The target was a DUF222 domain-containing protein from Gordonia.

Target sequence: MRDDDAFDAHGVLADLSPAELAAVIGAAEESLAAAPLGALSEDGLLDLLESRERARRTGVGVDAALLVEISDRGACQRAGYNTMHQLLTQGLRIGEGESRRRRVVAASIGRFTAMTGQRLDPKFPATAQAVADGAIGETHVSVIEEVMDKIPASVDPDERAKAEAMLADAARRLNPAGLTMVGNRI

Starting minibinder sequence: NERRRRIRRSIREVRALIQLLQAAVAYLERELARSRGERAEEIRRIIRRLKQVIEQLKRKLRRYERALQ

Folding the sequences together gives this model.
């Protein structure tokens, strides 16, 4: 027996492929959907709600990365769709508004690959980190994109980056409506 | 003692992960029944990989169990 008596479950999960992880997530979601919520305490219900929200926010980053990879490879056309919008709305039966929001999020926080093969930094790096931390959601990203789009092109890139970082930090503490109010003070 | 408590915790964790991966295999077997062609072959590859991981974990579990005896 090796000297390490402690089992490392995280190490096992980290070695699984994305498809294997998706199967694990699918099985867990199916089990949770069948679970009796009436057995949970009030604190247990609130804790589960918060945990589900954090998982959803982390999932925003995963979804964005998928759209980036599909875009970089031109995989929509191989699946029989002319555009990402058509893949999402016709292929996956996602609503048009949600398709637009997901595509905006991918453009905002995604790491695309340049023609040189070099992986690019996100358009909004601080926002991308906040999504990865599970701290902000899809609507926060949309608000940040809208506010950043209003900044005049004459603003120097360093000041633009500082504004983005400030908005991402505020988004960690505010809901999207509160974030909009902060952004209106540009 | 401290070492024995650590091993018992590891046994619980390994058993839980085995059960989770077995549930993932069962989930995929249902999806396989609705699948054909390249999709079915991909699902079979995933199932084989998960079963290999499960067998590795079962061997690790037996080592922990022997260490308690």
């Amino acid at each position: 027996m090796r000297d390490d008596d402690a089992f490392d479950a995280h190490g096992v999960l980290a070695d699984l492929s994305p498809a294997e992880l998706a199967a694990v997530i699918g099985a867990a979601e199916e089990s949770l959907a069948a679970a009796p919520l009436g057995a949970l305490s009030e604190d247990g219900l609130l804790d589960l709600l918060e945990s589900r929200e954090r998982a959803r926010r982390t999932g925003v980053g995963v979804d964005a990365a998928l759209l980036v990879e599909i875009s970089d490879r031109g995989a929509c056309q191989r699946a029989g769709y002319n555009t990402m919008h058509q893949l999402l709305t016709q292929g996956l039966r996602i609503g048009e508004g949600e398709s637009r929001r997901r595509r905006v999020v991918a453009a905002s926080i995604g790491r695309f690959t340049a023609m040189t093969g070099q992986r690019l930094d996100p358009k909004f790096p601080a926002t991308a980190q906040a999504v990865a931390d599970g701290a902000i959601g899809e609507t926060h990203v949309s608000v940040i994109e809208e506010v950043m789009d209003k900044i005049p092109a004459s603003v120097d890139p360093d000041e633009r980056a500082k504004a983005e970082a400030m908005l991402a930090d505020a988004a960690r503490r505010l809901n999207p409506a509160g974030l909009t109010m902060v952004g209106n003070r540009i | 003692n401290e070492r024995r408590r650590r091993i018992r915790r590891s046994i619980r964790e390994v058993r839980a992960l085995i059960q989770l991966l077995q549930a993932a295999v069962a989930y995929l077997e249902r999806e396989l029944a609705r699948s054909r062609g390249e999709r079915a072959e991909e699902i079979r590859r995933i199932i084989r990989r998960l079963k290999q991981v499960i067998e590795q974990l079962k061997r690790k579990l037996r080592r922990y169990e022997r260490a308690l005896q």

All structures and effects on binding described here were computed predictions, and none was measured.

## Candidate 1: E13Q and L17F

Carrying E13Q and L17F in helix 1, the binder was predicted to bind like the starting design, which served as the first baseline. Glutamine removed a negative charge at position 13 but still lay against target F7. The larger F17 retained the leucine's contacts with target F7, A9 and V12 and also reached L13. This extra hydrophobic contact brought no evident benefit, and neither change was kept.

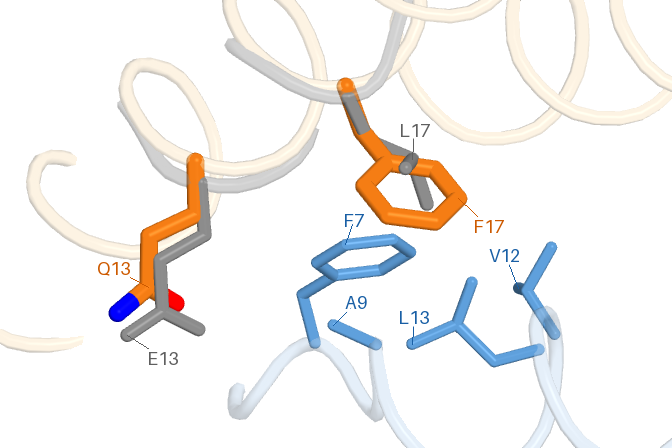
L17F and E13Q beside target F7, A9, V12 and L13, with old side chains in gray, new ones in orange and target residues in blue. Each close-up shows one of several predicted models, with close polar atoms joined by dashes; only those that persist from model to model count as bonds in the text.

## Candidate 2: E13M and A24K

Following E13M and A24K, predicted affinity fell far below the baseline. In helix 1, E13 had touched target F7, while A24 had rested against target A23 and V24. The variant could not be placed reliably, so its contacts were unknown. A long, charged lysine plausibly fitted poorly where a methyl group had met a nonpolar surface, although the two changes were not separated. Both were discarded.

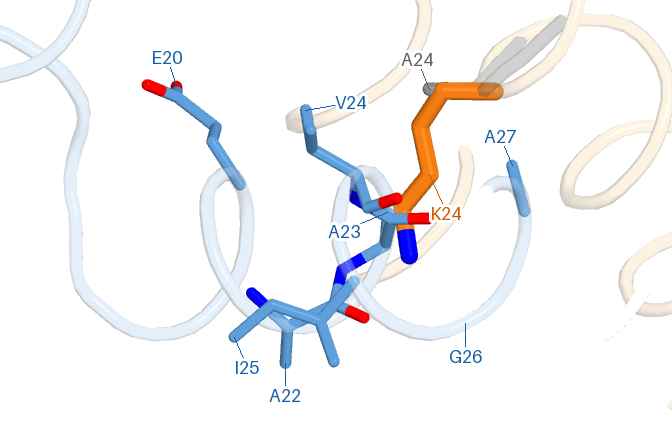
A24K laid onto the earlier design's pose, near target E20, A23, V24 and A27.

## Candidate 3: K60Q

There was reason to expect that K60Q made binding neither stronger nor weaker. The lysine, in helix 2, had leaned on target F7, whereas glutamine formed no persistent contact. That interaction therefore appeared dispensable, and the baseline stood.

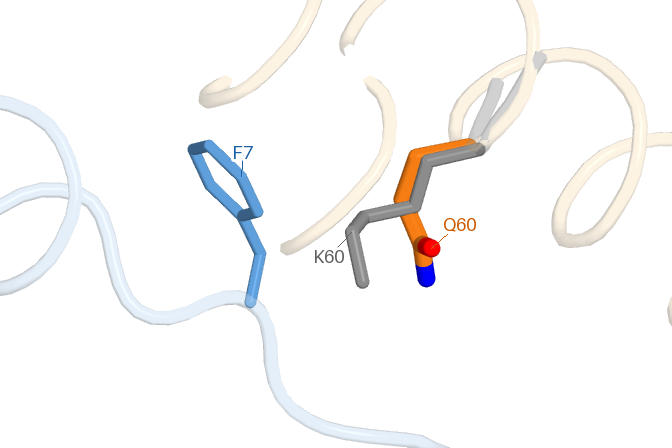
K60Q beside target F7.

## Candidate 4: R3G and S10T

For R3G and S10T, both in helix 1, the predicted direction of binding was downward. Glycine removed the salt bridge from R3 to target D5. Threonine still touched target F7 but lost the serine's hydrogen bonds to the backbone of D5 and F7, and binder I7 and Y64 also ceased to rest against D5. A looser hold on this target loop probably explained the decline, though either change could have been responsible. Neither was kept.

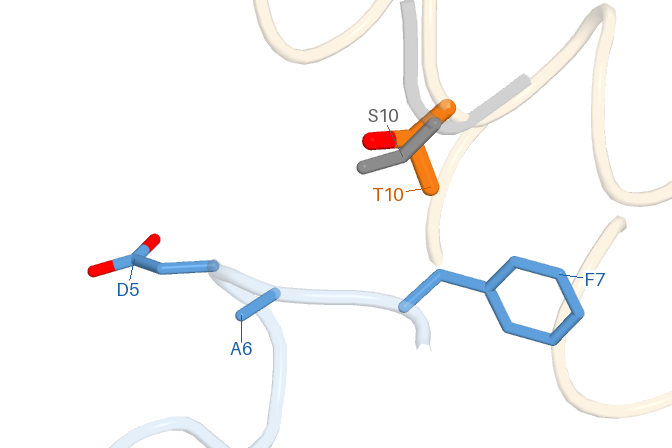
S10T beside target D5, A6 and F7.

## Candidate 5: R63L

With R63L in helix 2, the binder was expected to bind much as the baseline did. Arginine had made no lasting contact, whereas leucine reached target M1. Binder R3 moved its salt bridge from target D5 to D3, binder A67 met D3, and binder Y64 gained a hydrogen bond to the D5 backbone, while binder I7 lost D5. These gains and losses apparently cancelled, and R63 was retained.

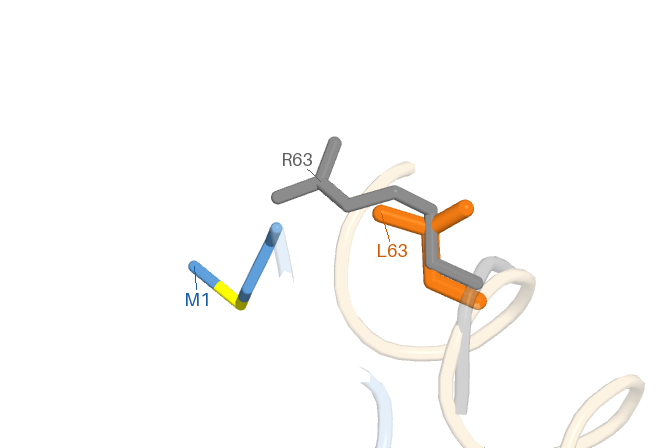
R63L beside target M1.

## Candidate 6: Y27K

After Y27K, computed affinity increased relative to the baseline. The tyrosine in helix 1 had lain across target A23, G26, A27 and E30, while lysine touched only G26 and A27. Elsewhere, binder L20 and L21 gained contacts with target A28 and V24, respectively, and binder R49 formed a salt bridge with target E20, which binder L50 no longer touched. Removing the ring may have let the helices settle together, and a positive charge may have suited the acidic target, although K27 formed no salt bridge. This candidate became the baseline.

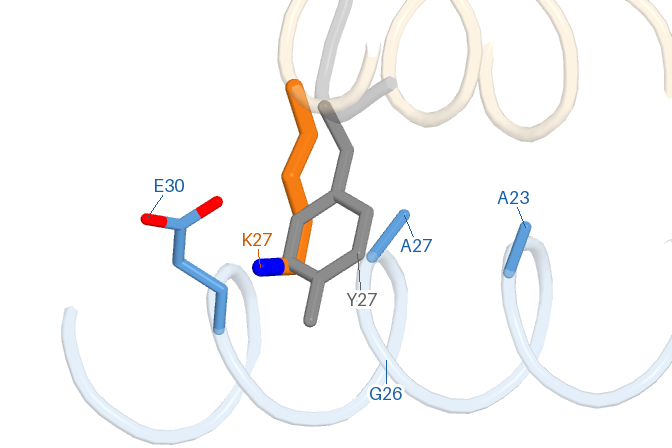
Y27K beside target A23, G26, A27 and E30.

## Candidate 7: K60I

K60I was expected to leave binding about where it stood in the new baseline. Like glutamine earlier, isoleucine gave up the contact with target F7, again suggesting that this helix 2 position contributed little. The change was not adopted.

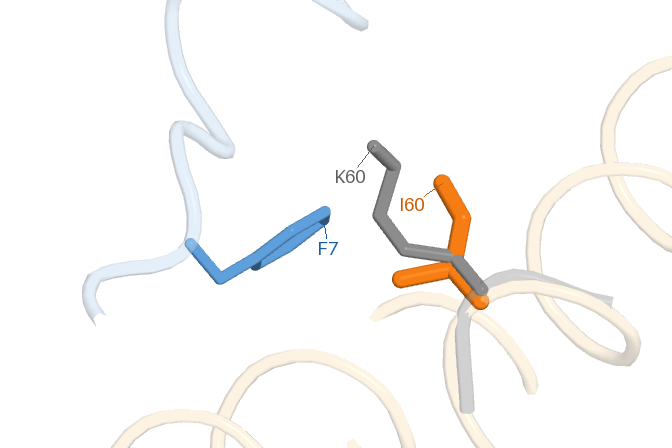
K60I beside target F7.

## Candidate 8: K60L and R63H

For K60L with R63H, predicted binding showed no clear movement. Leucine preserved the contact with target F7 and added target R2, while histidine only grazed target D4 from a previously unengaged position. These additions along the target's N-terminal loop seemed to matter little, and the baseline was unchanged.

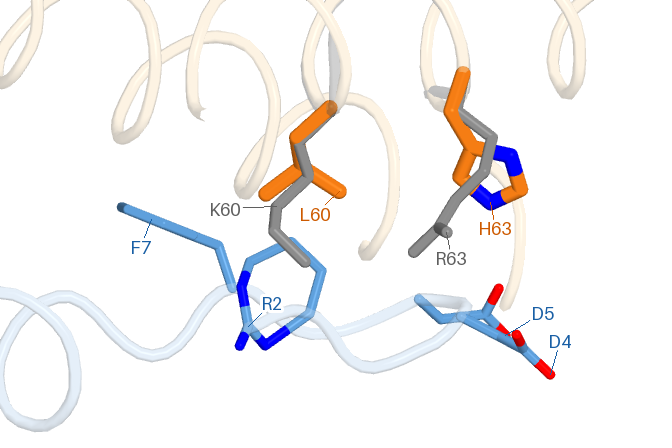
K60L and R63H beside target R2, D4, D5 and F7.

## Candidate 9: L28F

Carrying L28F, the binder was predicted to bind worse than the baseline. Both side chains met target A23 from helix 1, so the contacts alone did not explain the loss. The rigid ring may have been harder to accommodate against the target helix, and the change was rejected.

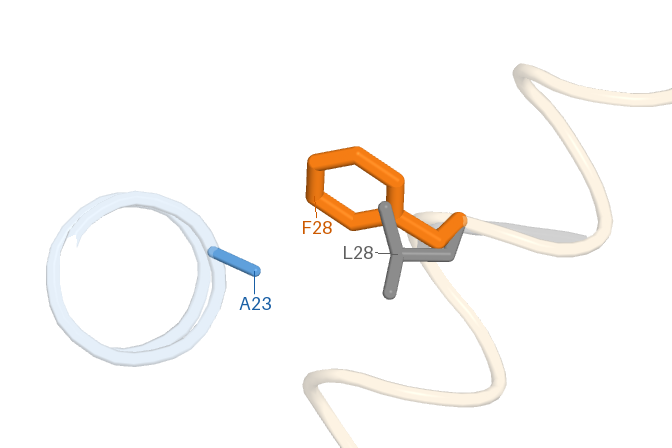
L28F beside target A23.

## Candidate 10: A24M

Following A24M, modelled affinity decreased sharply from the baseline. The alanine had sat against target V24, and with methionine no dependable binding arrangement emerged. Because this change was made alone and introduced no charge, it suggested that size was the constraint where helix 1 approached the target. Alanine was retained.

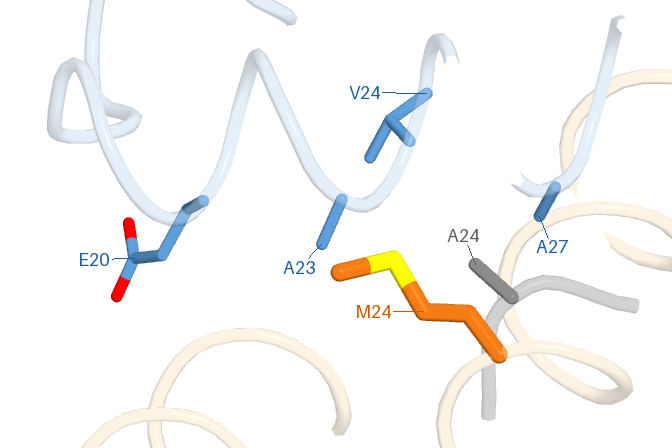
A24M beside target E20, A23, V24 and A27.

## Candidate 11: S10N and L28A

There was reason to expect that S10N and L28A together made binding stronger. In the baseline, S10 had touched target F7 and hydrogen-bonded only to that residue's backbone. Asparagine bonded to the backbone of target D3, D5 and F7 and lay against A6 and F7, its amide being able both to donate and to accept hydrogen bonds. Binder R3 gained target D4, and binder I7 gained D3 and D4, although binder Y64 lost its contacts with D5 and F7.

Farther along helix 1, A28 gave up the leucine's contact with target A23. Better anchoring of the loop was a plausible cause of the gain, but reduced bulk at position 28 could also have contributed. Both changes entered the baseline.

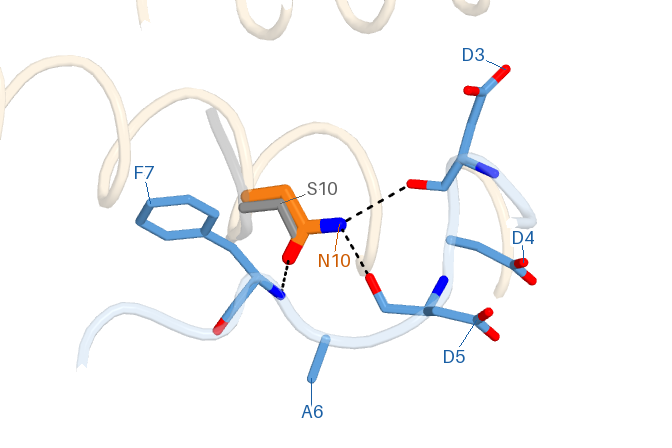
S10N beside target D3, D4, D5, A6 and F7.

## Candidate 12: L21F and A24L

For L21F and A24L, the predicted shift in binding was steeply downward. Both original helix 1 residues had contacted target V24, and enlarging them left the binder without a credible placement. Crowding at position 24 would agree with the A24M result, while the effect of F21 remained unresolved. The pair was discarded.

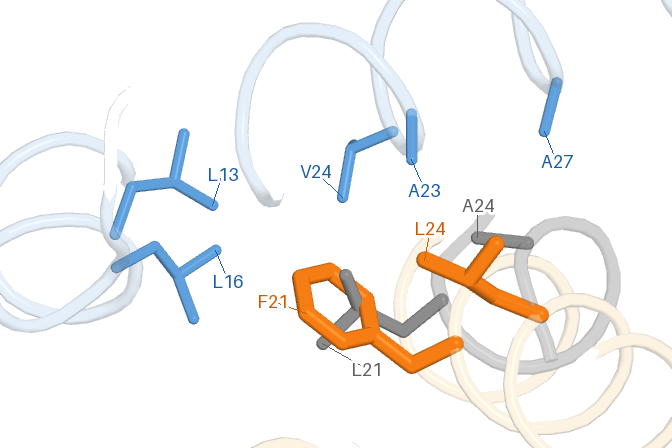
A24L and L21F beside target L13, L16, A23, V24 and A27.

## Candidate 13: R49Q and Y64Q

With R49Q and Y64Q in helix 2, the binder was predicted to bind far worse than the baseline. R49 had formed a salt bridge with target E20 and a hydrogen bond to the backbone of target D15, while Y64 had touched target D3. The new complex was too uncertain to assign contacts. Neutral glutamine could not replace the charge pairing, which offered one explanation, but loss of the tyrosine might also have mattered. Neither change was kept.

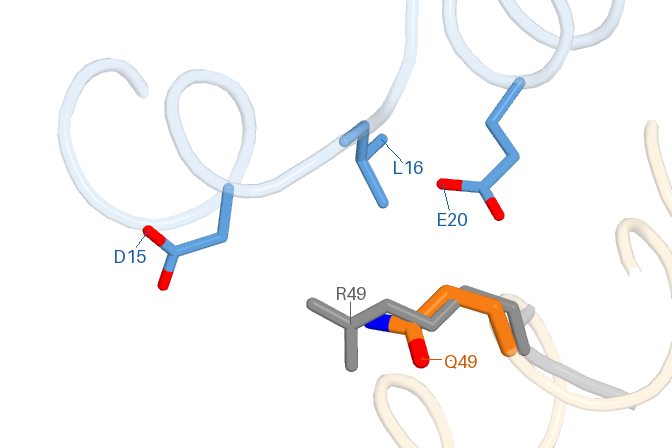
R49Q beside target D15, L16 and E20.

## Candidate 14: A24L and Y64N

After A24L and Y64N, computed affinity dropped far below the baseline. Binder A24 and Y64 had met target V24 and D3, respectively, but the variant had no well-defined position on the target. Added bulk at position 24 was again a likely cause, leaving the contribution of Y64N unknown. The baseline stood.

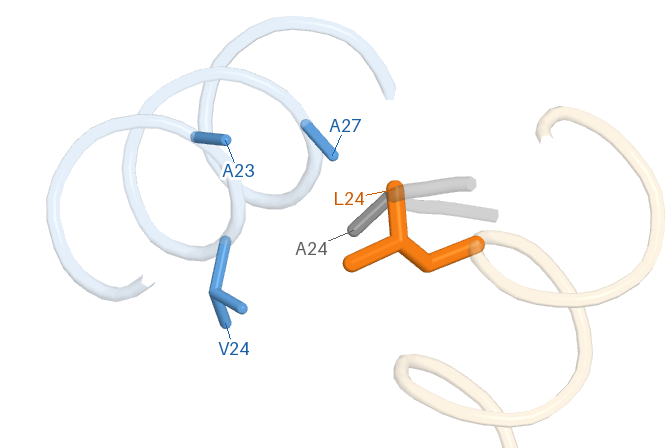
A24L beside target A23, V24 and A27.

## Candidate 15: L50M and L57A

L50M and L57A were expected to make binding much weaker. These helix 2 leucines had contacted target L16 and F7, respectively, and no trustworthy interface was modelled without them. Alanine may have withdrawn hydrophobic cover from F7, flexible methionine may have fitted L16 less well, or the binder's own helices may have been disturbed. Both changes were rejected.

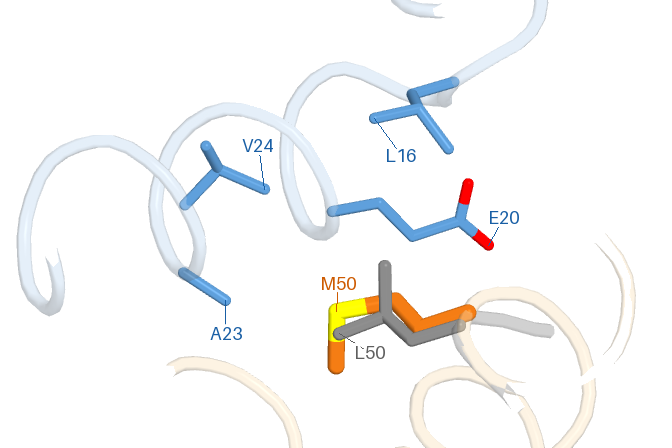
L50M beside target L16, E20, A23 and V24.

## The resulting design

The best design was candidate 11, which carried S10N, Y27K and L28A. It was predicted to bind far better than the starting design, with a confidently modelled interface.

Final sequence: NERRRRIRRNIREVRALIQLLQAAVAKAERELARSRGERAEEIRRIIRRLKQVIEQLKRKLRRYERALQ

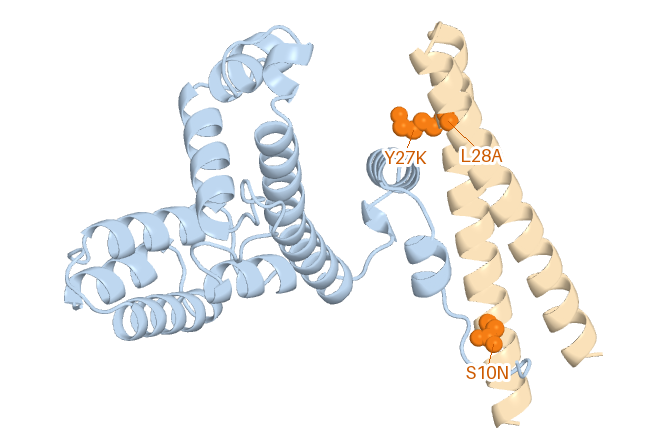
The whole final complex, with the target in pale blue, the binder in pale orange and side chains that differ from the start as orange spheres.

Along the target's acidic N-terminal loop, the predictions favored a side chain at binder position 10 able to hydrogen-bond to the backbone, with asparagine in the best design. Binder R6 and R63 paired with target D4 and D3, while binder V14, L17 and L57 gave target F7 hydrophobic surroundings. Binder positions 13, 17, 60 and 63 accepted some substitutions in earlier baselines without benefit.

Against the target's helical surface, the clearest preference was for a small residue at binder position 24, supported by leucines at 20 and 21. Lysine was favored over tyrosine at 27, and alanine at 28 was favored in combination with N10. Binder R30 and R49 supplied positive charges for target E30 and E20, and binder L50 covered target L16. The predictions argued against enlarging position 24 or placing phenylalanine at 28 and, on the less direct evidence of paired changes, against giving up the loop hydrogen bonds, the charge at 49 or the leucines at 50 and 57.